# Fitting a minibinder to a DUF3450 surface

How do you grip a surface where oily side chains sit among amides and acids? Covering a leucine is generally favorable, but covering an asparagine or glutamate strips away water whose hydrogen bonds need replacing. This site on a DUF3450 domain-containing protein from Priestia poses both problems, across helices and a connecting loop.

The target sequence is: MKENNIKNLEYEIIKKHEKLFVKKLDLESEANRLMLEINLLDAQHTLHKVNQLNRQIDDIISEMDYLKQALEAISKIYQSIPNFTTAVDFKRNLTEFS

The starting minibinder, 86 residues long, is: MREKLEVLWNGLKVFARNARARNPEASRLLGKLAEGFARVASNERLVERMDRAYEEYVRGVRSGRPDLEKAIRDLEEILSELEALA

Computed backbone of the complex, before any changes:
């Protein structure tokens, strides 16, 4: 029961990381397109949009790093306590990082 | 002034991200950044340094061995020096 809940949590973390990675690639492609299509000094509105995209990309990278750390913590728990790390302790750690 | 510097720093972010991912578009992004820099910077020495950094990076790409971290460092130093003059 607890092992199944932990595996479900791992799966959801991996899925979220994959979705964030795809979103990051889409935002990066849009930022590249905007930069290549404009004169930097003549199109402040478009360059403001690039700034917004860069901020979103940075936020995604931070969240992906957090999710990677969560997966590493799960792996360490499996190695340290073969049967159990309680789902409560793991959920508490994620909540504090959020 | 400050807006133009922010634009240049954001352009450097876009270049650096693509250079580290080995995206061939990185050379074009750096070219656009160098064009924008030349229109903002009144200091001809800084413009020459930016053009040299661009040419060095492109030369490395043509030879198959760009020194992307050197290019990023050079740009950071140039933009920091432009900020210091502002």

All structures and binding outcomes here are computed predictions rather than measurements. Each candidate mutates the current lead, the best binder so far, and its mutations are kept only if it takes over that role.

## The target's helices and connecting loop

Binder K32 rests against target L36. Imagine a candidate differing only by K32->R: how would its affinity compare? Predicted affinity is roughly unchanged, so lysine stays. Arginine keeps the contact and hydrogen-bonds to the target backbone at L36 and I38, perhaps gaining little over bonds with water.

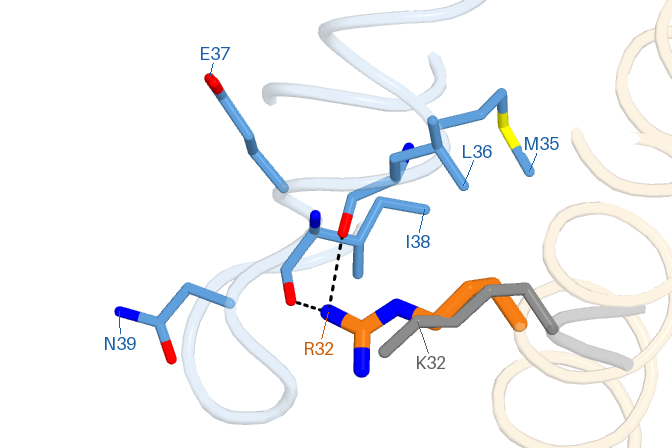
K32->R near target L36 and I38, with the old side chain gray, the new one orange and target residues blue. Each close-up shows one of several predicted models, with close polar atoms joined by dashes; the text goes by what most predictions agree on, which may be fewer bonds.

Binder E6 and N18 hydrogen-bond to target N51 and N32, respectively. What happens to binding with E6->R/N18->L? It is predicted to fall sharply, leaving no reliable bound arrangement. Leucine's side chain cannot hydrogen-bond and arginine reverses a charge, so either could be responsible.

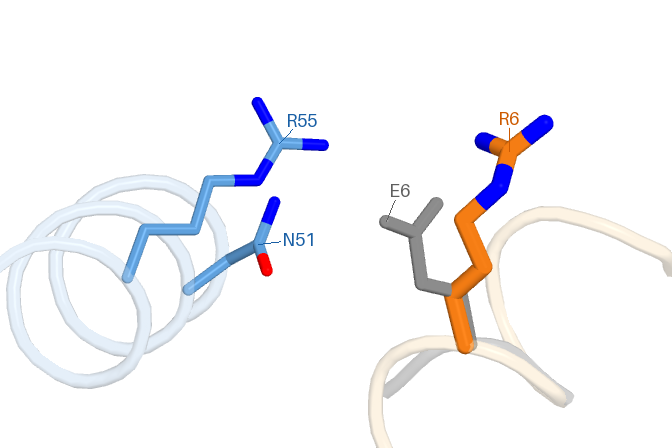
E6->R, overlaid on the earlier design's pose, near target N51 and R55.

Binder V7 touches target L40 and L47, while K32 meets target L36. Does the binder attach better after V7->I/K32->F? No, it is predicted to attach far less well, and its placement becomes uncertain. Isoleucine's extra carbon or phenylalanine's rigid ring may crowd the loop region.

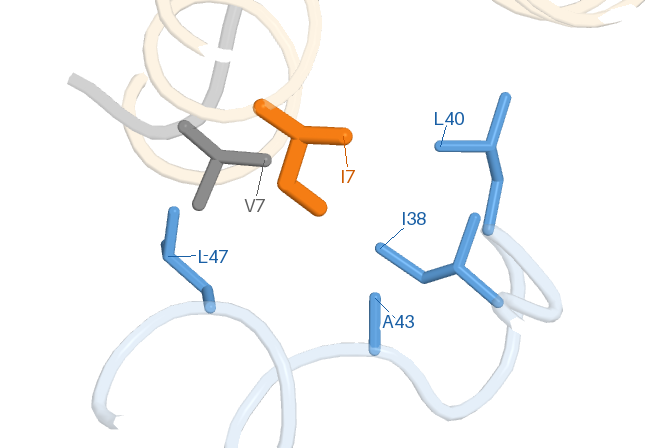
V7->I among target I38, L40, A43 and L47.

Binder E3 hydrogen-bonds to target Q44, and K13 touches target N54 while forming a salt bridge with D58. Is E3->K/K13->D better, worse or the same? Much worse in the prediction, with no dependable fit. Placing an acid near target D58 plausibly turns attraction into repulsion, though both mutations reverse a charge.

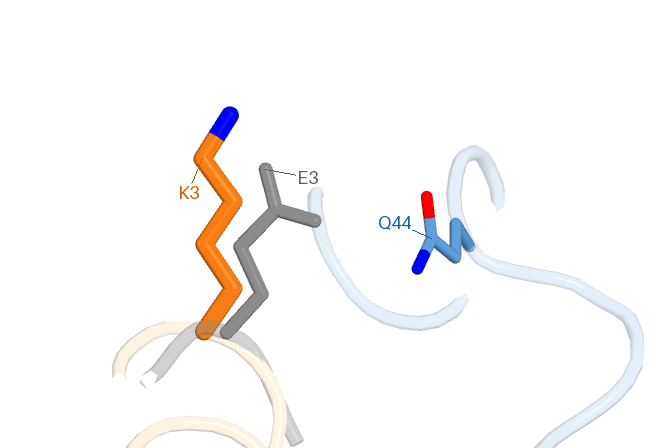
E3->K, overlaid on the earlier design's pose, beside target Q44.

Binder K32 leans on target L36, whereas V40 has no lasting target partner. How would affinity compare with K32->Y/V40->Y? Computed affinity is far lower, and no clear docking emerges. A ring may be unwelcome at position 32, or the bulk at 40 may disturb the binder's own fold.

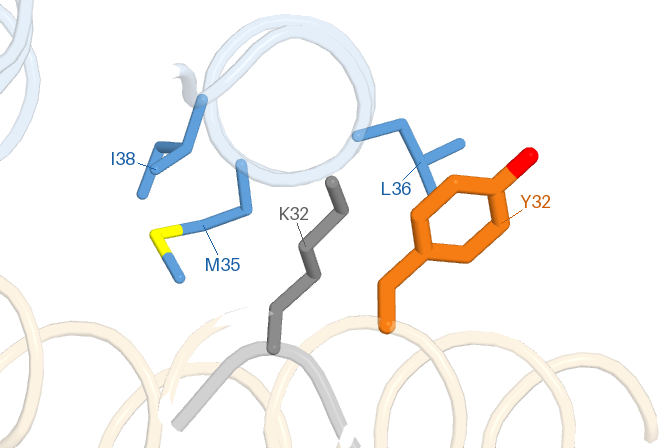
K32->Y near target M35, L36 and I38.

Binder R17 lies against target E28 and I57, pairing with E28's charge and hydrogen-bonding to N54. Binder R39 only grazes target N39 and L41. What does R17->T/R39->W do to binding? Predicted binding plunges, with no settled placement. Threonine probably lacks arginine's reach, although tryptophan could also interfere.

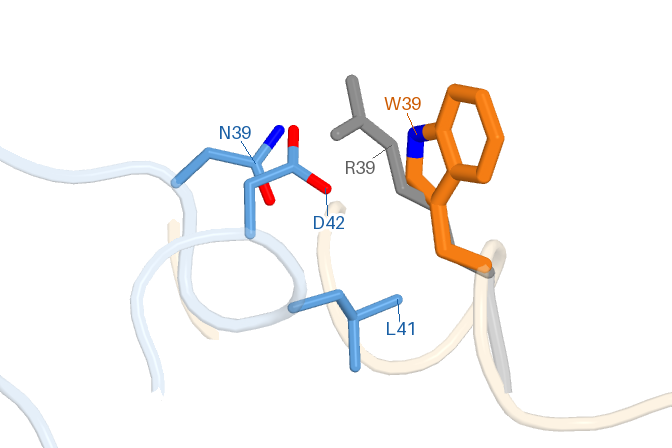
R39->W, overlaid on the earlier design's pose, near target N39, L41 and D42.

## Around target Q44 and L36

Binder E3 hydrogen-bonds to target Q44, and E25 just brushes target L36. Does E3->I/E25->L attach better? Yes, it is predicted to, and it becomes the current lead. I3 now lies against target Q44, and L25 against target L36. Nonpolar side chains may cover these spots more cheaply than acids that must shed water, but neither mutation can be credited alone.

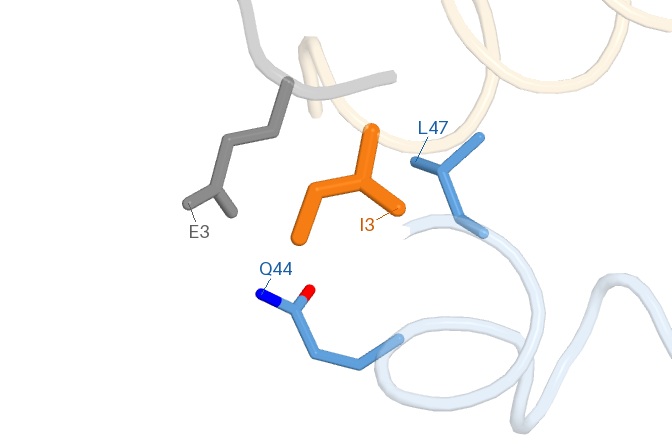
E3->I beside target Q44 and L47.

Binder G31 makes no consistent target contact. Is G31->A better, worse or the same for binding? Worse, by prediction, so glycine stays. Alanine finds no steady partner either, and the contacts do not explain the loss.

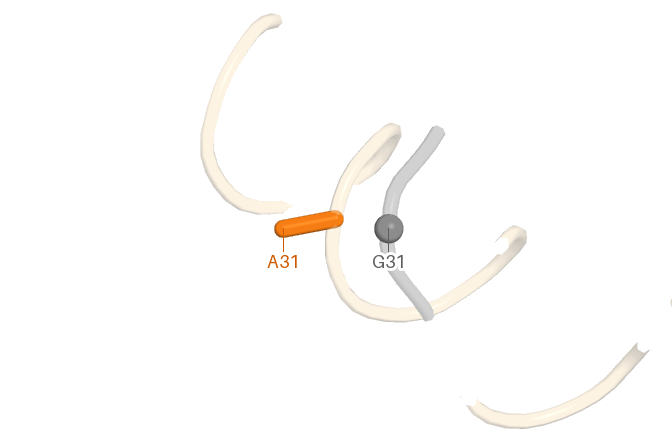
G31->A, with no target residue close enough to draw.

Binder K13 meets target N54 and D58, and the new L25 covers target L36. Picture K13->A/L25->Y: how does its affinity compare? It is expected to be much lower, and the complex is poorly defined. Alanine cannot form the salt bridge, and tyrosine may fit less neatly than leucine.

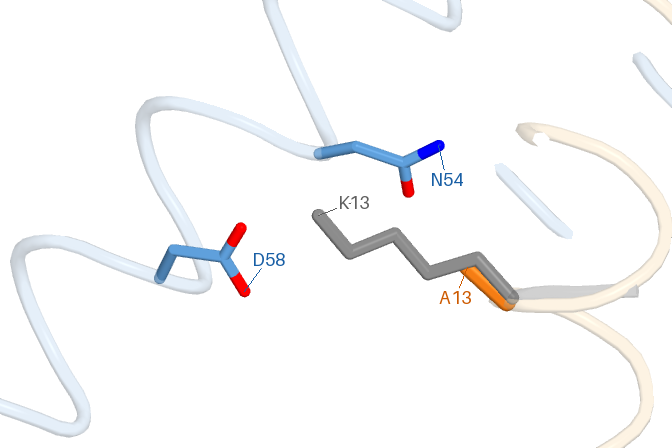
K13->A opposite target N54 and D58.

## Across the helical face, from target L47 to N32

In the current lead, E6 rests on target L47, while K13 still pairs with target D58. What happens to binding with E6->W/K13->S? Modelled binding drops steeply, without a trustworthy arrangement. Losing the charge pair is again a possible cause, as is tryptophan's bulk.

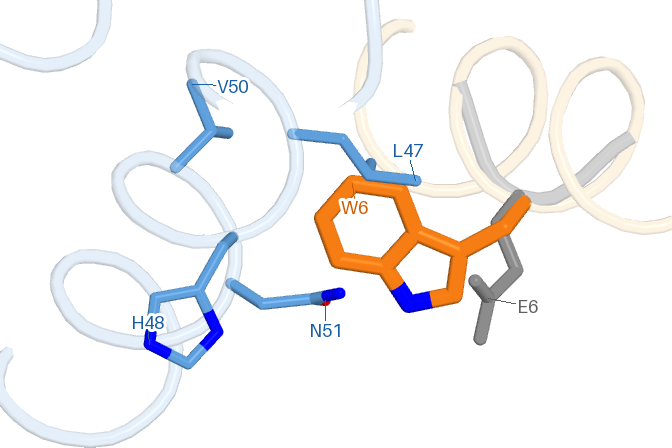
E6->W, overlaid on the earlier design's pose, near target L47, H48, V50 and N51.

Binder K4 skims target L40, and N18 hydrogen-bonds to target N32. Does K4->R/N18->Q improve attachment? No, predicted attachment is far weaker and the placement unclear. Both mutations preserve chemical type, but glutamine's extra carbon might push its amide out of position. Arginine's share is unknown.

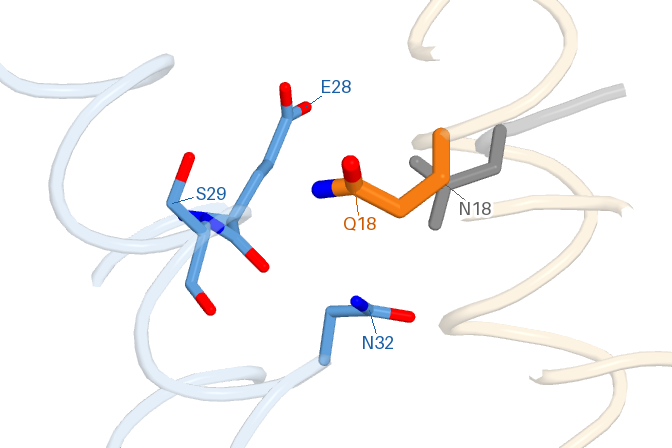
N18->Q near target E28, S29 and N32.

Binder V14 touches target N32 and M35, while binder L29 touches target N32 and L36. Is V14->H/L29->Y better, worse or the same? Far worse, as computed, with no convincing fit. Either polar ring may be too broad for the space a branched aliphatic group fills.

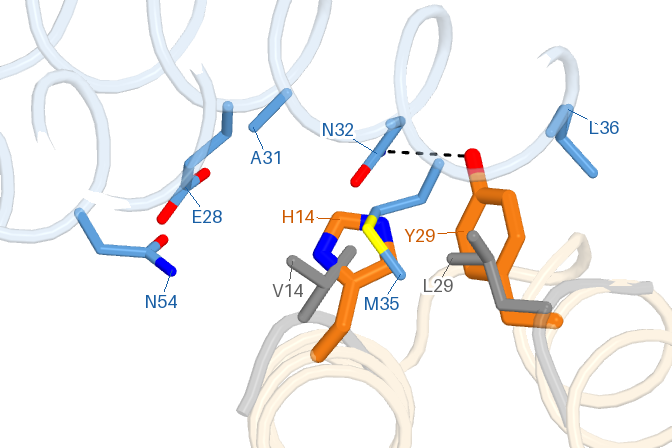
V14->H/L29->Y around target A31, N32, M35 and L36.

Binder R17 hydrogen-bonds to target N54 and lies along I57, and binder R28 meets target L36. Where would R17->M/R28->K leave affinity? Predicted affinity is much lower, and the new contacts cannot be trusted. Methionine offers a long chain without arginine's hydrogen-bond donors, which may matter, though the shorter lysine could contribute.

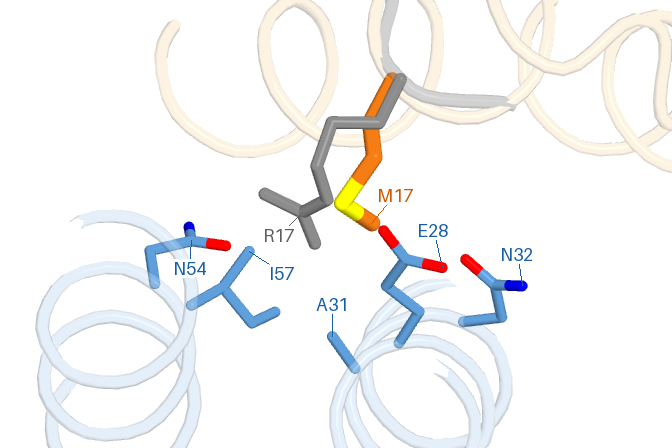
R17->M near target E28, N54 and I57.

Binder L29 sits against target N32 and L36. Binder K32 now touches target L36 and I38, hydrogen-bonding to the latter's backbone. How does binding respond to L29->S/K32->R? It is predicted to fall greatly, leaving the docking uncertain. Since K32->R alone changes little in the starting design, losing leucine's hydrophobic surface is the likelier cause.

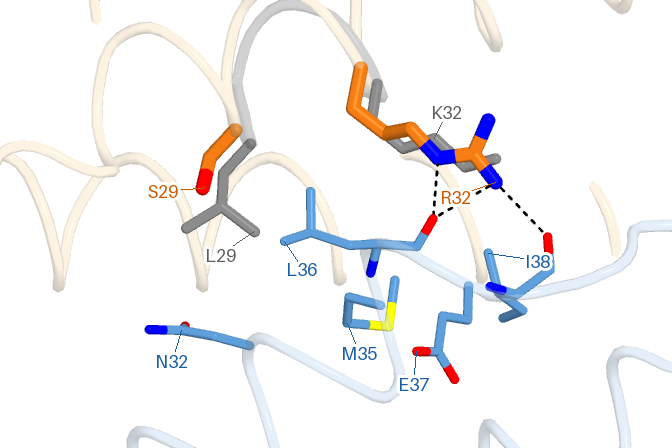
L29->S/K32->R near target N32, L36 and I38.

Binder V14 nestles against target N32 and M35. Does V14->F alone make the binder attach better? No, modelled attachment is much poorer, with no well-defined complex. Here the loss belongs to one mutation, suggesting that a benzene ring is too large or rigid for this spot.

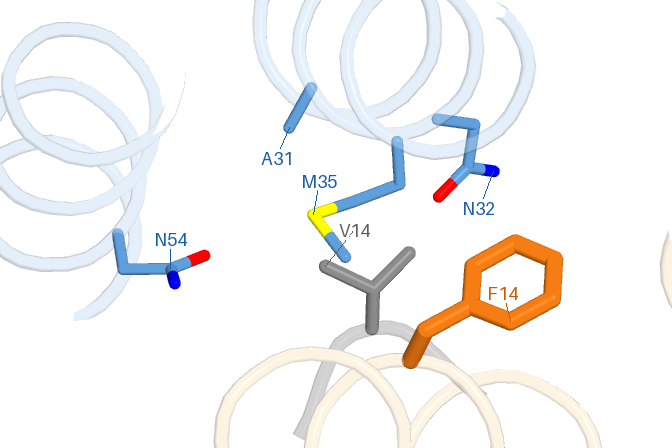
V14->F among target A31, N32, M35 and N54.

## Target L40 and the patch around M35

Binder R39 has no steady target partner in the current lead. Is R39->E better, worse or the same for binding? Far better in the prediction, and this candidate becomes the current lead. E39 settles against target L40, presumably through its carbon stem. That contact hardly explains so large a gain, and the charge reversal might also act within the binder.

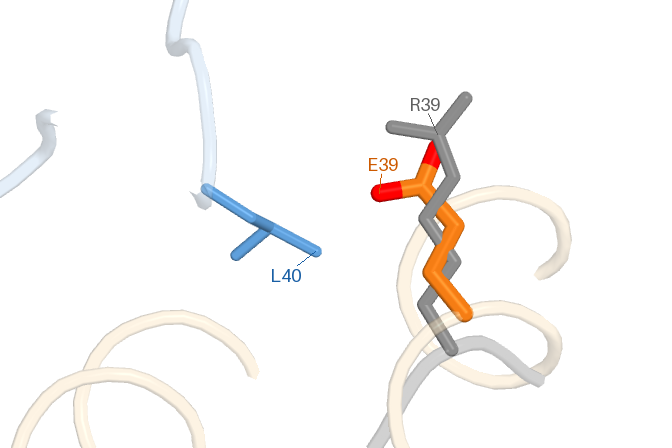
R39->E beside target L40.

Binder K4 lightly brushes target L40 and L41, while L29 meets target N32 and L36. Imagine K4->R/L29->F: how would affinity compare? Computed affinity is far lower, with no reliable placement. A ring at 29 may fit poorly, but K4->R is never tested alone and cannot be cleared.

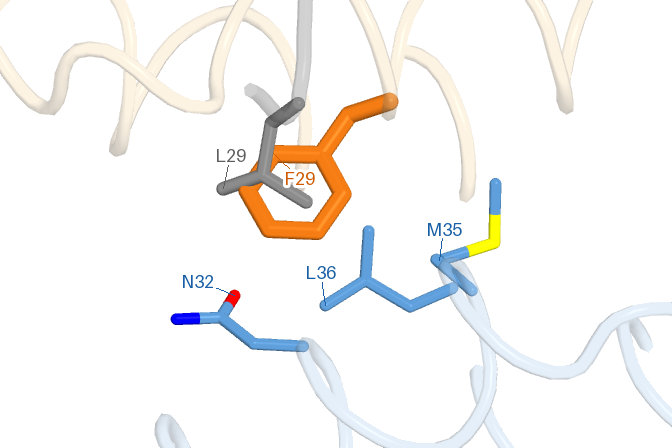
L29->F near target N32, M35 and L36.

Binder V14 still contacts target N32 and M35, while P66, in a binder loop, has no regular target contact. What happens to binding with V14->L/P66->T? It is predicted to rise, and both mutations are kept. L14 touches target A31 and M35, whereas T66 gains no steady partner. Elsewhere, binder N10, K13 and L29 lose their packing against target V50, N54 and N32, respectively. Leucine may add useful reach without a ring's rigidity, although the loop mutation could help indirectly.

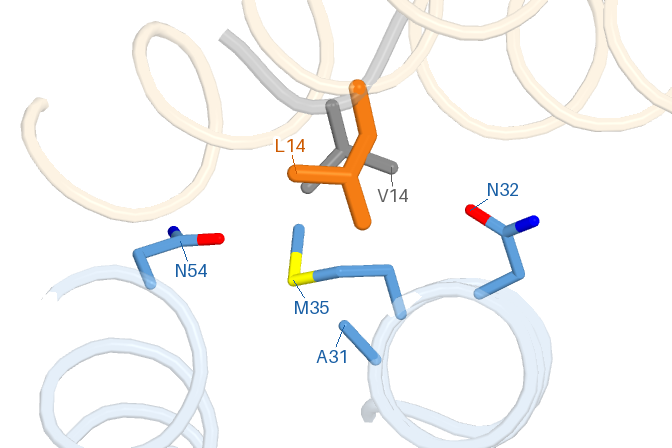
V14->L among target A31, N32, M35 and N54.

## The whole interface

The best design overall carries E3->I/V14->L/E25->L/R39->E/P66->T. It is predicted to bind far better than the start, with a confidently modelled interface.

Its sequence is: MRIKLEVLWNGLKLFARNARARNPLASRLLGKLAEGFAEVASNERLVERMDRAYEEYVRGVRSGRTDLEKAIRDLEEILSELEALA

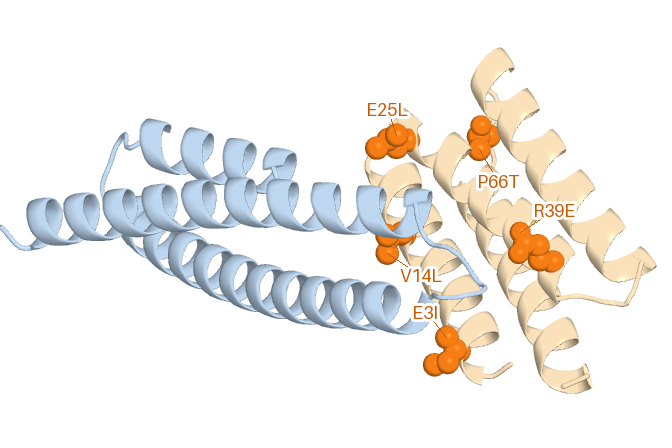
The final complex, with the target pale blue, the binder pale orange and side chains that differ from the start as orange spheres.

The predictions favor aliphatic side chains over the target's oily patches: binder V7 against target I38, L40 and L47, binder L14 against target A31 and M35, and binder L25 and L29 against target L36. The clearest single gain is glutamate at binder position 39, beside target L40. Support for binder I3, L25, L14 and T66 comes only from paired mutations.

They also favor keeping polar partners for the target's amides. Binder E6 hydrogen-bonds to target N51, binder N10 and R17 to target N54, and binder N18 to target N32. A long basic side chain at binder position 32 reaches the target loop's backbone. Keeping binder K13 looks prudent, although it is never mutated alone and is not among the final contacts.

On the binder, the predictions argue most directly against phenylalanine at 14 and alanine at 31. Paired mutations add caution about rings at 6, 25, 29 and 32, shrinking L29, and replacing R17 or N18. They favor hydrophobic groups sized to the available space, with the surrounding hydrogen bonds preserved.